# Shaping a Nanobody Against a Helical Bacterial Surface

A methionine sits amid the target's helices, with three consecutive greasy side chains of the starting nanobody resting against it. What does such a surface want from a partner? Our target is a bacterial cytoplasmic protein, possibly just one domain of it.

Target: MIESKEVATKISELMLNIGKELNESVFLVQEQCSESEFFIYRRQVGIIMGNILLDVLNPLYEKHADLKPRELK

Starting nanobody: EVQLQASGGGLVQAGGSLRLSCAASGRTSDLLIMAWFRQAPGKEREFVTAILLATGSTSYTDSVKGRFTISRDNAKNTVYLEMNSLKPEDTAVYYCATTDFFFLFAFDSESKYDYWGQGTQVTVSS

Computed backbone of the complex, before any changes:
């Protein structure tokens, strides 16, 4: 658990930006690759996003609740 | 194409324990996350806990932390909810739910889960 609120803020912003870019990469593969490539890739991104949320962001926000955004897209 | 069967509910006195099971069948290989929700009489369905099936990472709502434990058996496509130190306010129908895609900050929203079990009643008497 990161104690520094300043560092926690930077890590939160970094992880949220990574999540956004990962989601956009799924759309890229959907548009430009085969259907089978898309489903394989989407599954791996889903695993990565789950780890970011449950292993990094949730513990971070339990310590620094005021940093938690309402909703992400 | 995915079916969930929740079981293990019952009547128990306050302070007691129960174990719920949620067995998945059908196209289960792509499932990413399994969650438990509960609905008490006259209330909206609320998030209880979730587990990432690939890694075993978990999340719990505050009111059950330290009392409930979610676990998985991927070989049986089954998750379990061990409920200890039960309180009358834990009385509810418990539903398991799952999905094959997971988006950030949606795991505690029922709208993000594609497949639902029928539910199992847990009643905690004082």
């Amino acid at each position: 658990m990161i104690e520094s609120k300043e560092v926690a803020t930077k890590i939160s912003e970094l992880m949220l930006n990574i999540g956004k870019e990962l989601n956009e990469s799924v759309f890229l593969v959907q548009e430009q690759c085969s259907e089978s490539e898309f489903f394989i890739y989407r599954r791996q991104v889903g695993i990565i996003m789950g780890n970011i949320l449950l292993d990094v962001l949730n513990p971070l926000y339990e310590k620094h609740a005021d940093l938690k955004p309402r909703e992400l897209k | 194409e995915v079916q969930l069967q929740a079981s293990g509910g019952g009547l128990v006195q306050a302070g007691g324990s129960l174990r719920l099971s949620c067995a998945a069948s059908g196209r289960t290989s792509d499932l990413l996350i399994m969650a438990w929700f509960r609905q008490a009489p006259g209330k909206e369905r609320e998030f209880v806990t979730a587990i990432l099936l690939a890694t075993g990472s978990t999340s719990y709502t505050d009111s059950v932390k330290g009392r409930f434990t979610i676990s998985r058996d991927n070989a049986k496509n089954t998750v379990y909810l061990e409920m200890n130190s039960l309180k009358p306010e834990d009385t509810a129908v418990y539903y398991c739910a799952t999905t094959d895609f997971f988006f950030l900050f949606a795991f505690d929203s029922e709208s993000k889960y594609d497949y639902w079990g029928q539910g199992t009643q847990v009643t905690v008497s004082s």

That methionine is Met49, with numbering sequential along each chain. Every structure and binding verdict here comes from computation, not measurement. Each candidate is built on the best design so far, the template, and compared with it.

## T55S+F101N+F102M+L104N

Binder Thr55 in CDR2 hydrogen-bonds to target Asn51. In CDR3, Phe101 meets target Arg42, Phe102 covers Met49, Gly50 and Leu53, and Leu104 touches Met49, Ile52 and Leu53. How does this candidate compare with the template?

Result: It is predicted to bind better and becomes the template. Ser55 and Asn101 keep their partners, Met102 settles on target Gly46, and Asn104 grazes target Asn23. Smaller or more flexible side chains may ease crowding, but no single mutation can claim the gain.

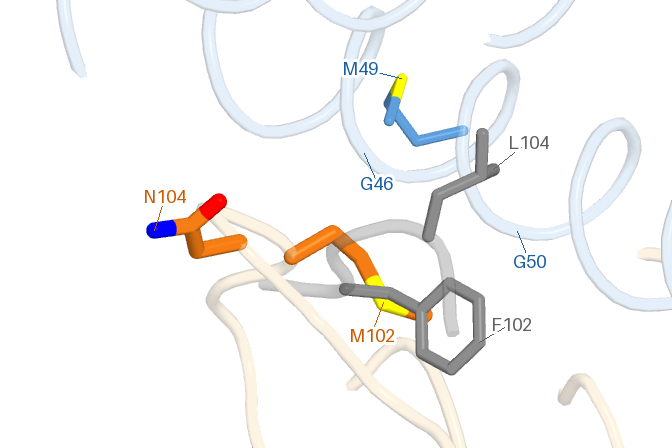
L104N and F102M near target Gly46, Met49 and Gly50, with the old binder laid onto the new pose: old side chains gray, new ones orange, target residues blue. In every panel, a dashed line is a polar contact in that particular model; the discussion ignores those that don't recur across predictions.

## S29G+D30G+S57G+N101F

In CDR1, Ser29's backbone hydrogen-bonds to target Arg43, and Asp30 forms a salt bridge with it. Binder Ser57 hydrogen-bonds to target Asp55, while Asn101 touches target Arg42. What is the likely effect?

Result: Likely a large loss in binding. No reliable pose emerges. The glycines may remove polar anchors and loosen the loops.

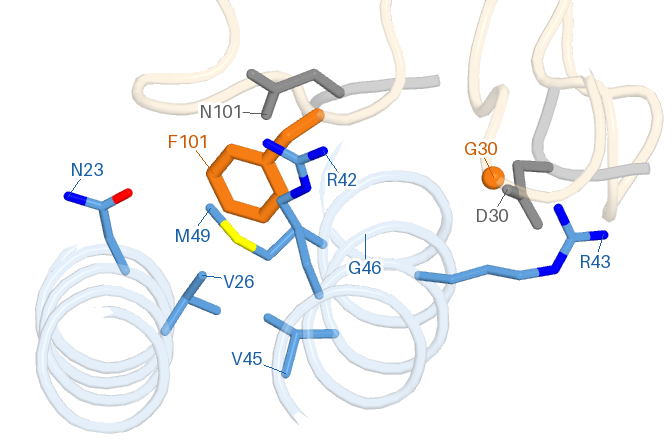
N101F and D30G near target Arg42, Arg43 and Gly46.

## S29D+A54S+D108V

Binder Ser29 holds target Arg43 through its backbone, Ala54 rests on target Ile47, and Asp108 pairs with target Lys68. Is this predicted to be an improvement?

Result: No, a big predicted step backward. Asp29 and Ser54 keep their contacts, and Val108 trades the salt bridge for packing against target Lys73. Binder Phe105 gains contacts while Met102 leaves target Gly46. These shifts do not clearly explain the loss.

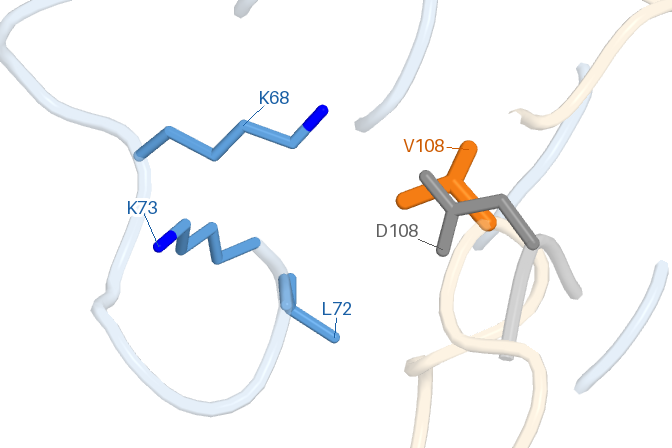
D108V beside target Lys68, Leu72 and Lys73.

## T58S+F103R+D108V

Binder Thr58 brushes target Leu54, Phe103 lies against target Asn23, and Asp108 pairs with target Lys68. Is this candidate a weaker or stronger partner?

Result: Stronger, by prediction, and it becomes the template. Ser58 and Arg103 touch the target only lightly, while Val108 nestles against target Leu72 and Lys73. Binder Met102 adds target Met49, and Phe105 adds Leu16. Better nonpolar packing may help, but D108V also features in the previous loss, so context matters.

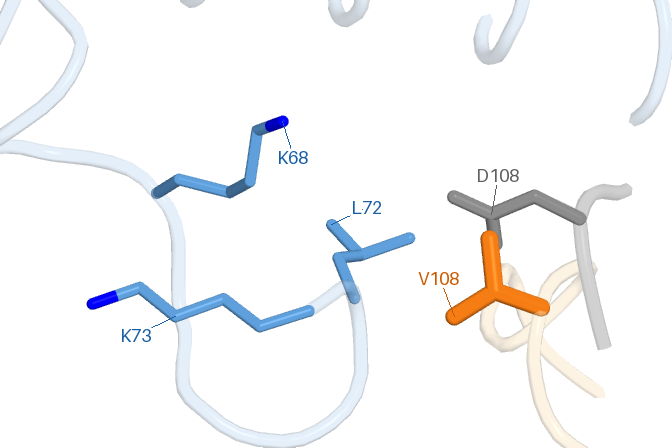
D108V with target Lys68, Leu72 and Lys73.

## S57V

Binder Ser57 touches target Leu54 and hydrogen-bonds to Asp55. Does valine damage binding?

Result: It does; predicted binding suffers badly. Val57 still touches target Leu54 but cannot hydrogen-bond through its side chain. This lone mutation suggests that target Asp55 needs a polar partner.

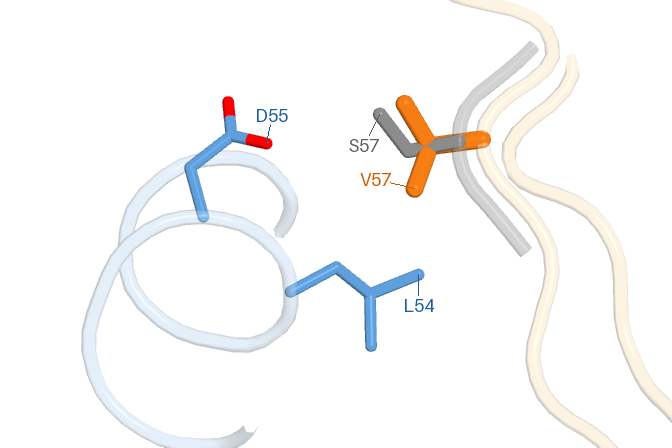
S57V beside target Leu54 and Asp55.

## S57R+K112L

Binder Ser57 again starts against target Leu54 and Asp55, whereas Lys112 in CDR3 has no lasting target contact. How does binding compare with the template's?

Result: It is predicted to be better, and both mutations carry forward. Arg57 forms a salt bridge with target Asp55; Leu112 makes no steady contact. Charge pairing is the plausible reason, though it is not tested alone.

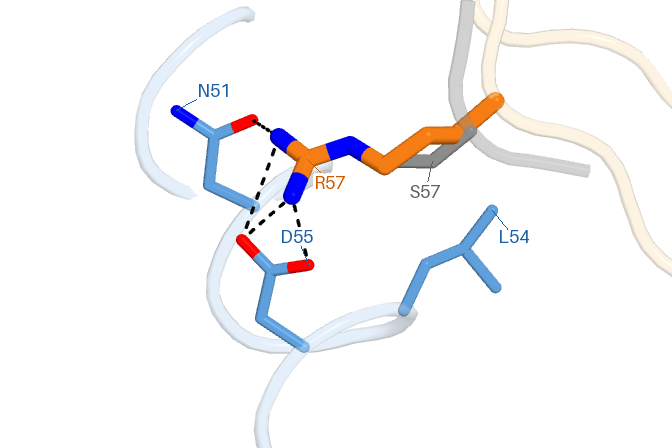
S57R among target Asn51, Leu54 and Asp55.

## R27L+L32F+M102L+F107L

Binder Arg27 skims target Phe39, and Leu32 rests on target Gly46. Met102 covers target Gly46 and Met49, and Phe107 meets target Leu53 and Asn58. What should we expect?

Result: Likely a steep loss in binding, with no dependable pose. Glycine lets side chains approach the helix closely, so a bulkier or branched replacement may fit poorly there.

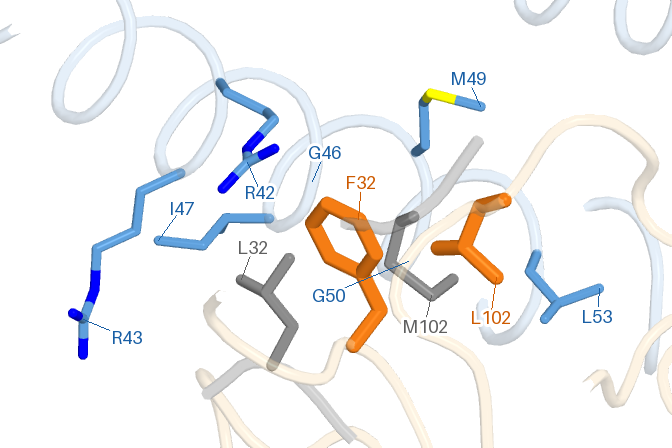
M102L and L32F near target Gly46, Ile47 and Met49.

## S29D+R57S+R103L+N104W

Binder Arg57 pairs with target Asp55. The other contacts are faint: Ser29 with target Arg43, Arg103 with target Asn23 and Met49, and Asn104 with Met49. Would this improve on the template?

Result: No, the prediction is a major step backward, and the pose is uncertain. Losing arginine's charge may contribute, although serine serves there in earlier templates.

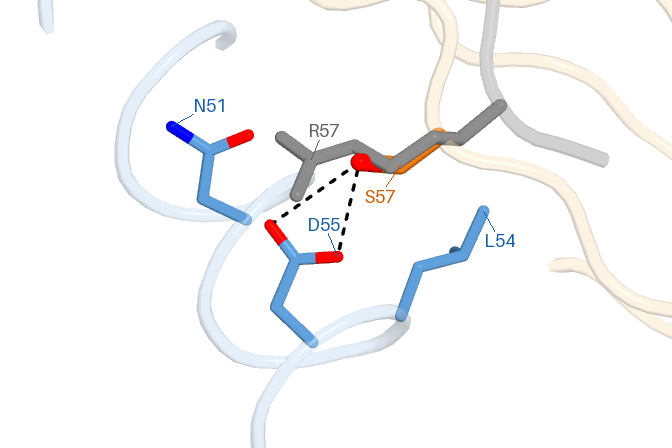
R57S near target Asn51, Leu54 and Asp55.

## F105Y

Binder Phe105 sits in a pocket of target Leu16, Gly19, Met49, Ile52, Leu53, Leu57 and Leu72. Does tyrosine make a weaker or stronger partner?

Result: Neither, by prediction, so phenylalanine stays. Tyr105 hydrogen-bonds to the backbone of target Met15 and Gly19 and keeps the packing except at Leu72. Those bonds may merely repay the cost of burying a hydroxyl.

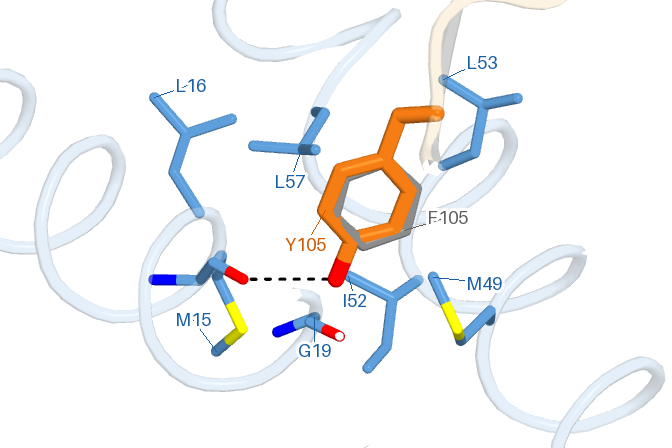
F105Y among target Met15, Leu16, Gly19, Met49, Ile52, Leu53 and Leu57.

## R27P+D30S+S58Q+N101R

Binder Arg27 and Ser58 brush target Phe39 and Leu54, respectively. Asp30 pairs with target Arg43, and Asn101 lies against target Arg42. Do these mutations harm binding?

Result: They do; modelled binding falls sharply. Pro27 loses contact, Gln58 remains marginal, and Ser30 only grazes target Arg43. Arg101 brings positive charge close to target Arg42. A lost salt bridge plus repulsion is a plausible explanation.

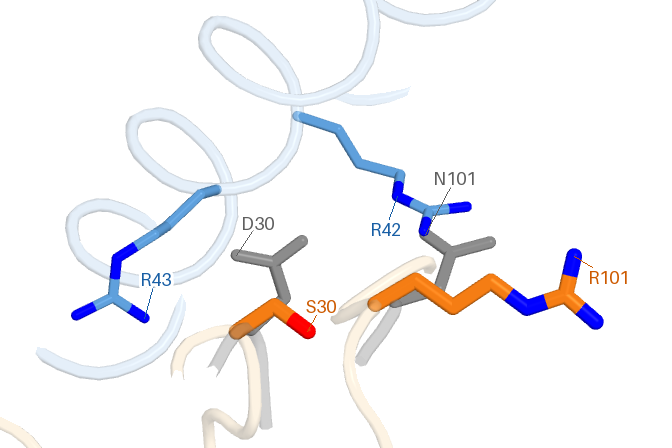
N101R and D30S beside target Arg42 and Arg43.

## R57S+R103L+N104W

Binder Arg57 pairs with target Asp55, Arg103 grazes target Asn23 and Met49, and Asn104 grazes Met49. With Ser29 untouched this time, how does the candidate compare?

Result: It is predicted to bind far worse, again without a trustworthy pose. The earlier loss therefore does not require S29D. The missing salt bridge and tryptophan's bulk are both suspects.

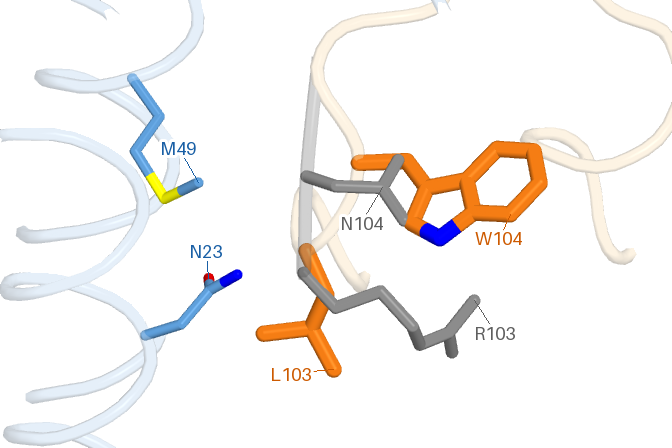
N104W and R103L near target Asn23 and Met49.

## S59R+D100Y+F105P+A106G

Binder Ser59 hydrogen-bonds to target Asn58, and Asp100 forms a salt bridge with target Arg42. Phe105 fills its pocket, and Ala106 touches target Glu71. What is the likely effect?

Result: Likely a heavy loss in binding; the complex cannot be placed reliably. Removing both the ring and the acid probably costs two anchors, while proline and glycine may reshape CDR3.

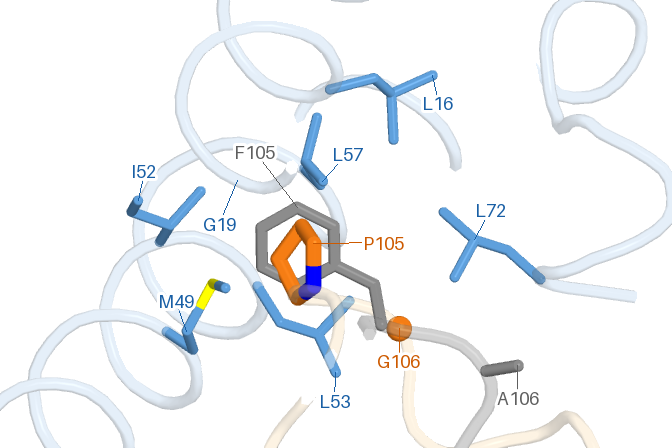
F105P and A106G near target Leu16, Met49, Leu53 and Leu72.

## N101I+M102D+R103F+F105W

Binder Asn101 meets target Arg42, Met102 covers target Gly46 and Met49, Arg103 skims target Asn23 and Met49, and Phe105 occupies the pocket. Is this an improvement?

Result: No, a large predicted step backward, with no convincing pose. Aspartate may resist burial on a nonpolar patch, and tryptophan may overfill the pocket.

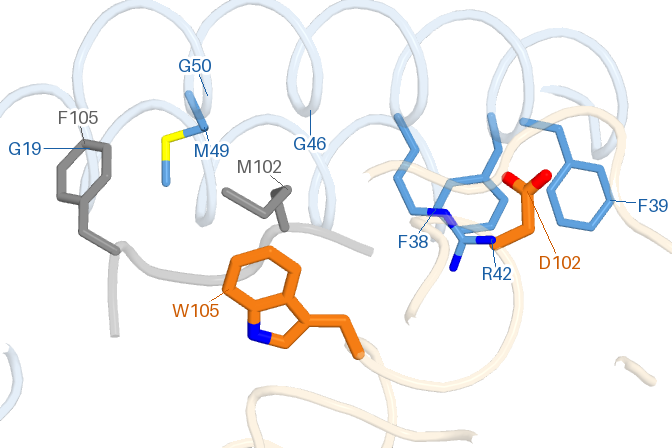
F105W and M102D near target Gly19, Arg42, Gly46 and Met49, with the variant laid onto the earlier design's pose.

## S29G+M102E

Binder Ser29 has only slight contact with target Arg43, while Met102 lies across target Gly46 and Met49. Is the candidate a weaker or stronger partner?

Result: Much weaker, the prediction suggests, and its placement is unresolved. An acid at binder position 102 again accompanies a loss, consistent with a penalty for burying charge, though glycine could contribute.

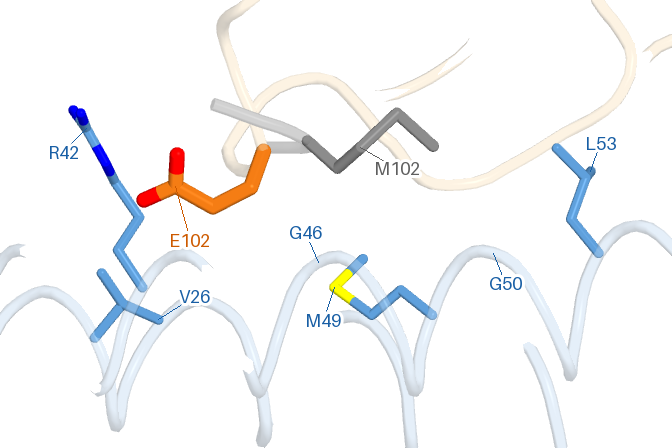
M102E near target Gly46, Met49, Gly50 and Leu53.

## S29E+L52V+R103S+F107Q

Binder Ser29 brushes target Arg43, and Arg103 brushes target Asn23 and Met49. Leu52 covers target Gly50 and Leu54, and Phe107 meets target Leu53 and Asn58. Is binding damaged?

Result: It is; predicted binding drops steeply, leaving no credible pose. Shorter valine and polar glutamine may both weaken nonpolar packing.

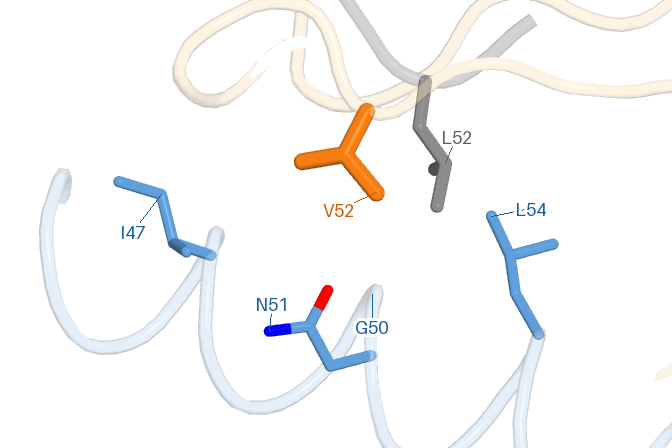
L52V near target Ile47, Gly50, Asn51 and Leu54.

## F107I

Binder Phe107 lies against target Leu53 and Asn58. With isoleucine there, how does the candidate compare with the template?

Result: It is predicted to bind better and becomes the template. Ile107 keeps target Leu53, and binder Arg57 adds packing on target Leu54. However, binder Ser59 loses its hydrogen bond to target Asn58, and Ala106 leaves target Glu71. A smaller side chain may seat better, but the contacts alone do not explain the gain.

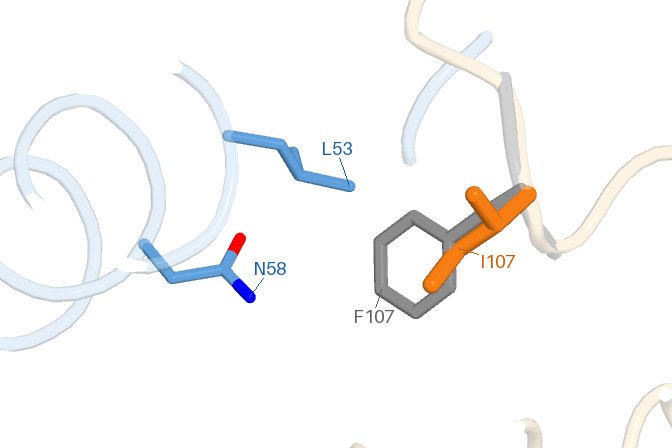
F107I beside target Leu53 and Asn58.

## What does this target want?

The best design combines T55S+S57R+T58S+F101N+F102M+F103R+L104N+F107I+D108V+K112L. It is predicted to bind far better than the start, with a confidently modelled interface.

Final nanobody: EVQLQASGGGLVQAGGSLRLSCAASGRTSDLLIMAWFRQAPGKEREFVTAILLASGRSSYTDSVKGRFTISRDNAKNTVYLEMNSLKPEDTAVYYCATTDNMRNFAIVSESLYDYWGQGTQVTVSS

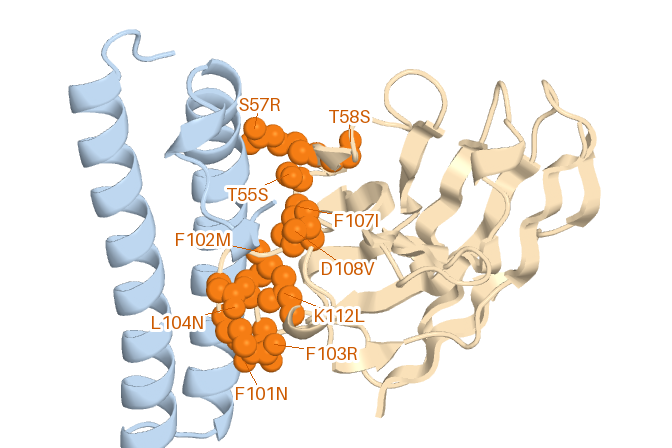
The final complex, with the target pale blue, the binder pale orange, and side chains that differ from the start as orange spheres.

The predictions favor a nonpolar center with charge pairs at its edges. Binder position 105 suits phenylalanine or tyrosine in the pocket lined by target Leu16, Met49, Ile52 and Leu53. Around it, Met102 covers target Gly46 and Met49, Ile107 meets target Leu53, and Val108 meets target Leu72 and Lys73. Binder Leu32, Leu52 and Ala54 extend the packing over target Gly46, Gly50 and Ile47, respectively. At the edges, binder Arg57 pairs with target Asp55, and Asp100 with target Arg42, which Asn101 also touches.

The clearest thing to avoid is valine at binder position 57, where the predictions favor a hydrogen-bond donor. With less certainty, because the mutations come in groups, they also disfavor acids at 102, positive charge at 101, tryptophan at 104 or 105, proline at 105, and removing the acid at 30 or 100.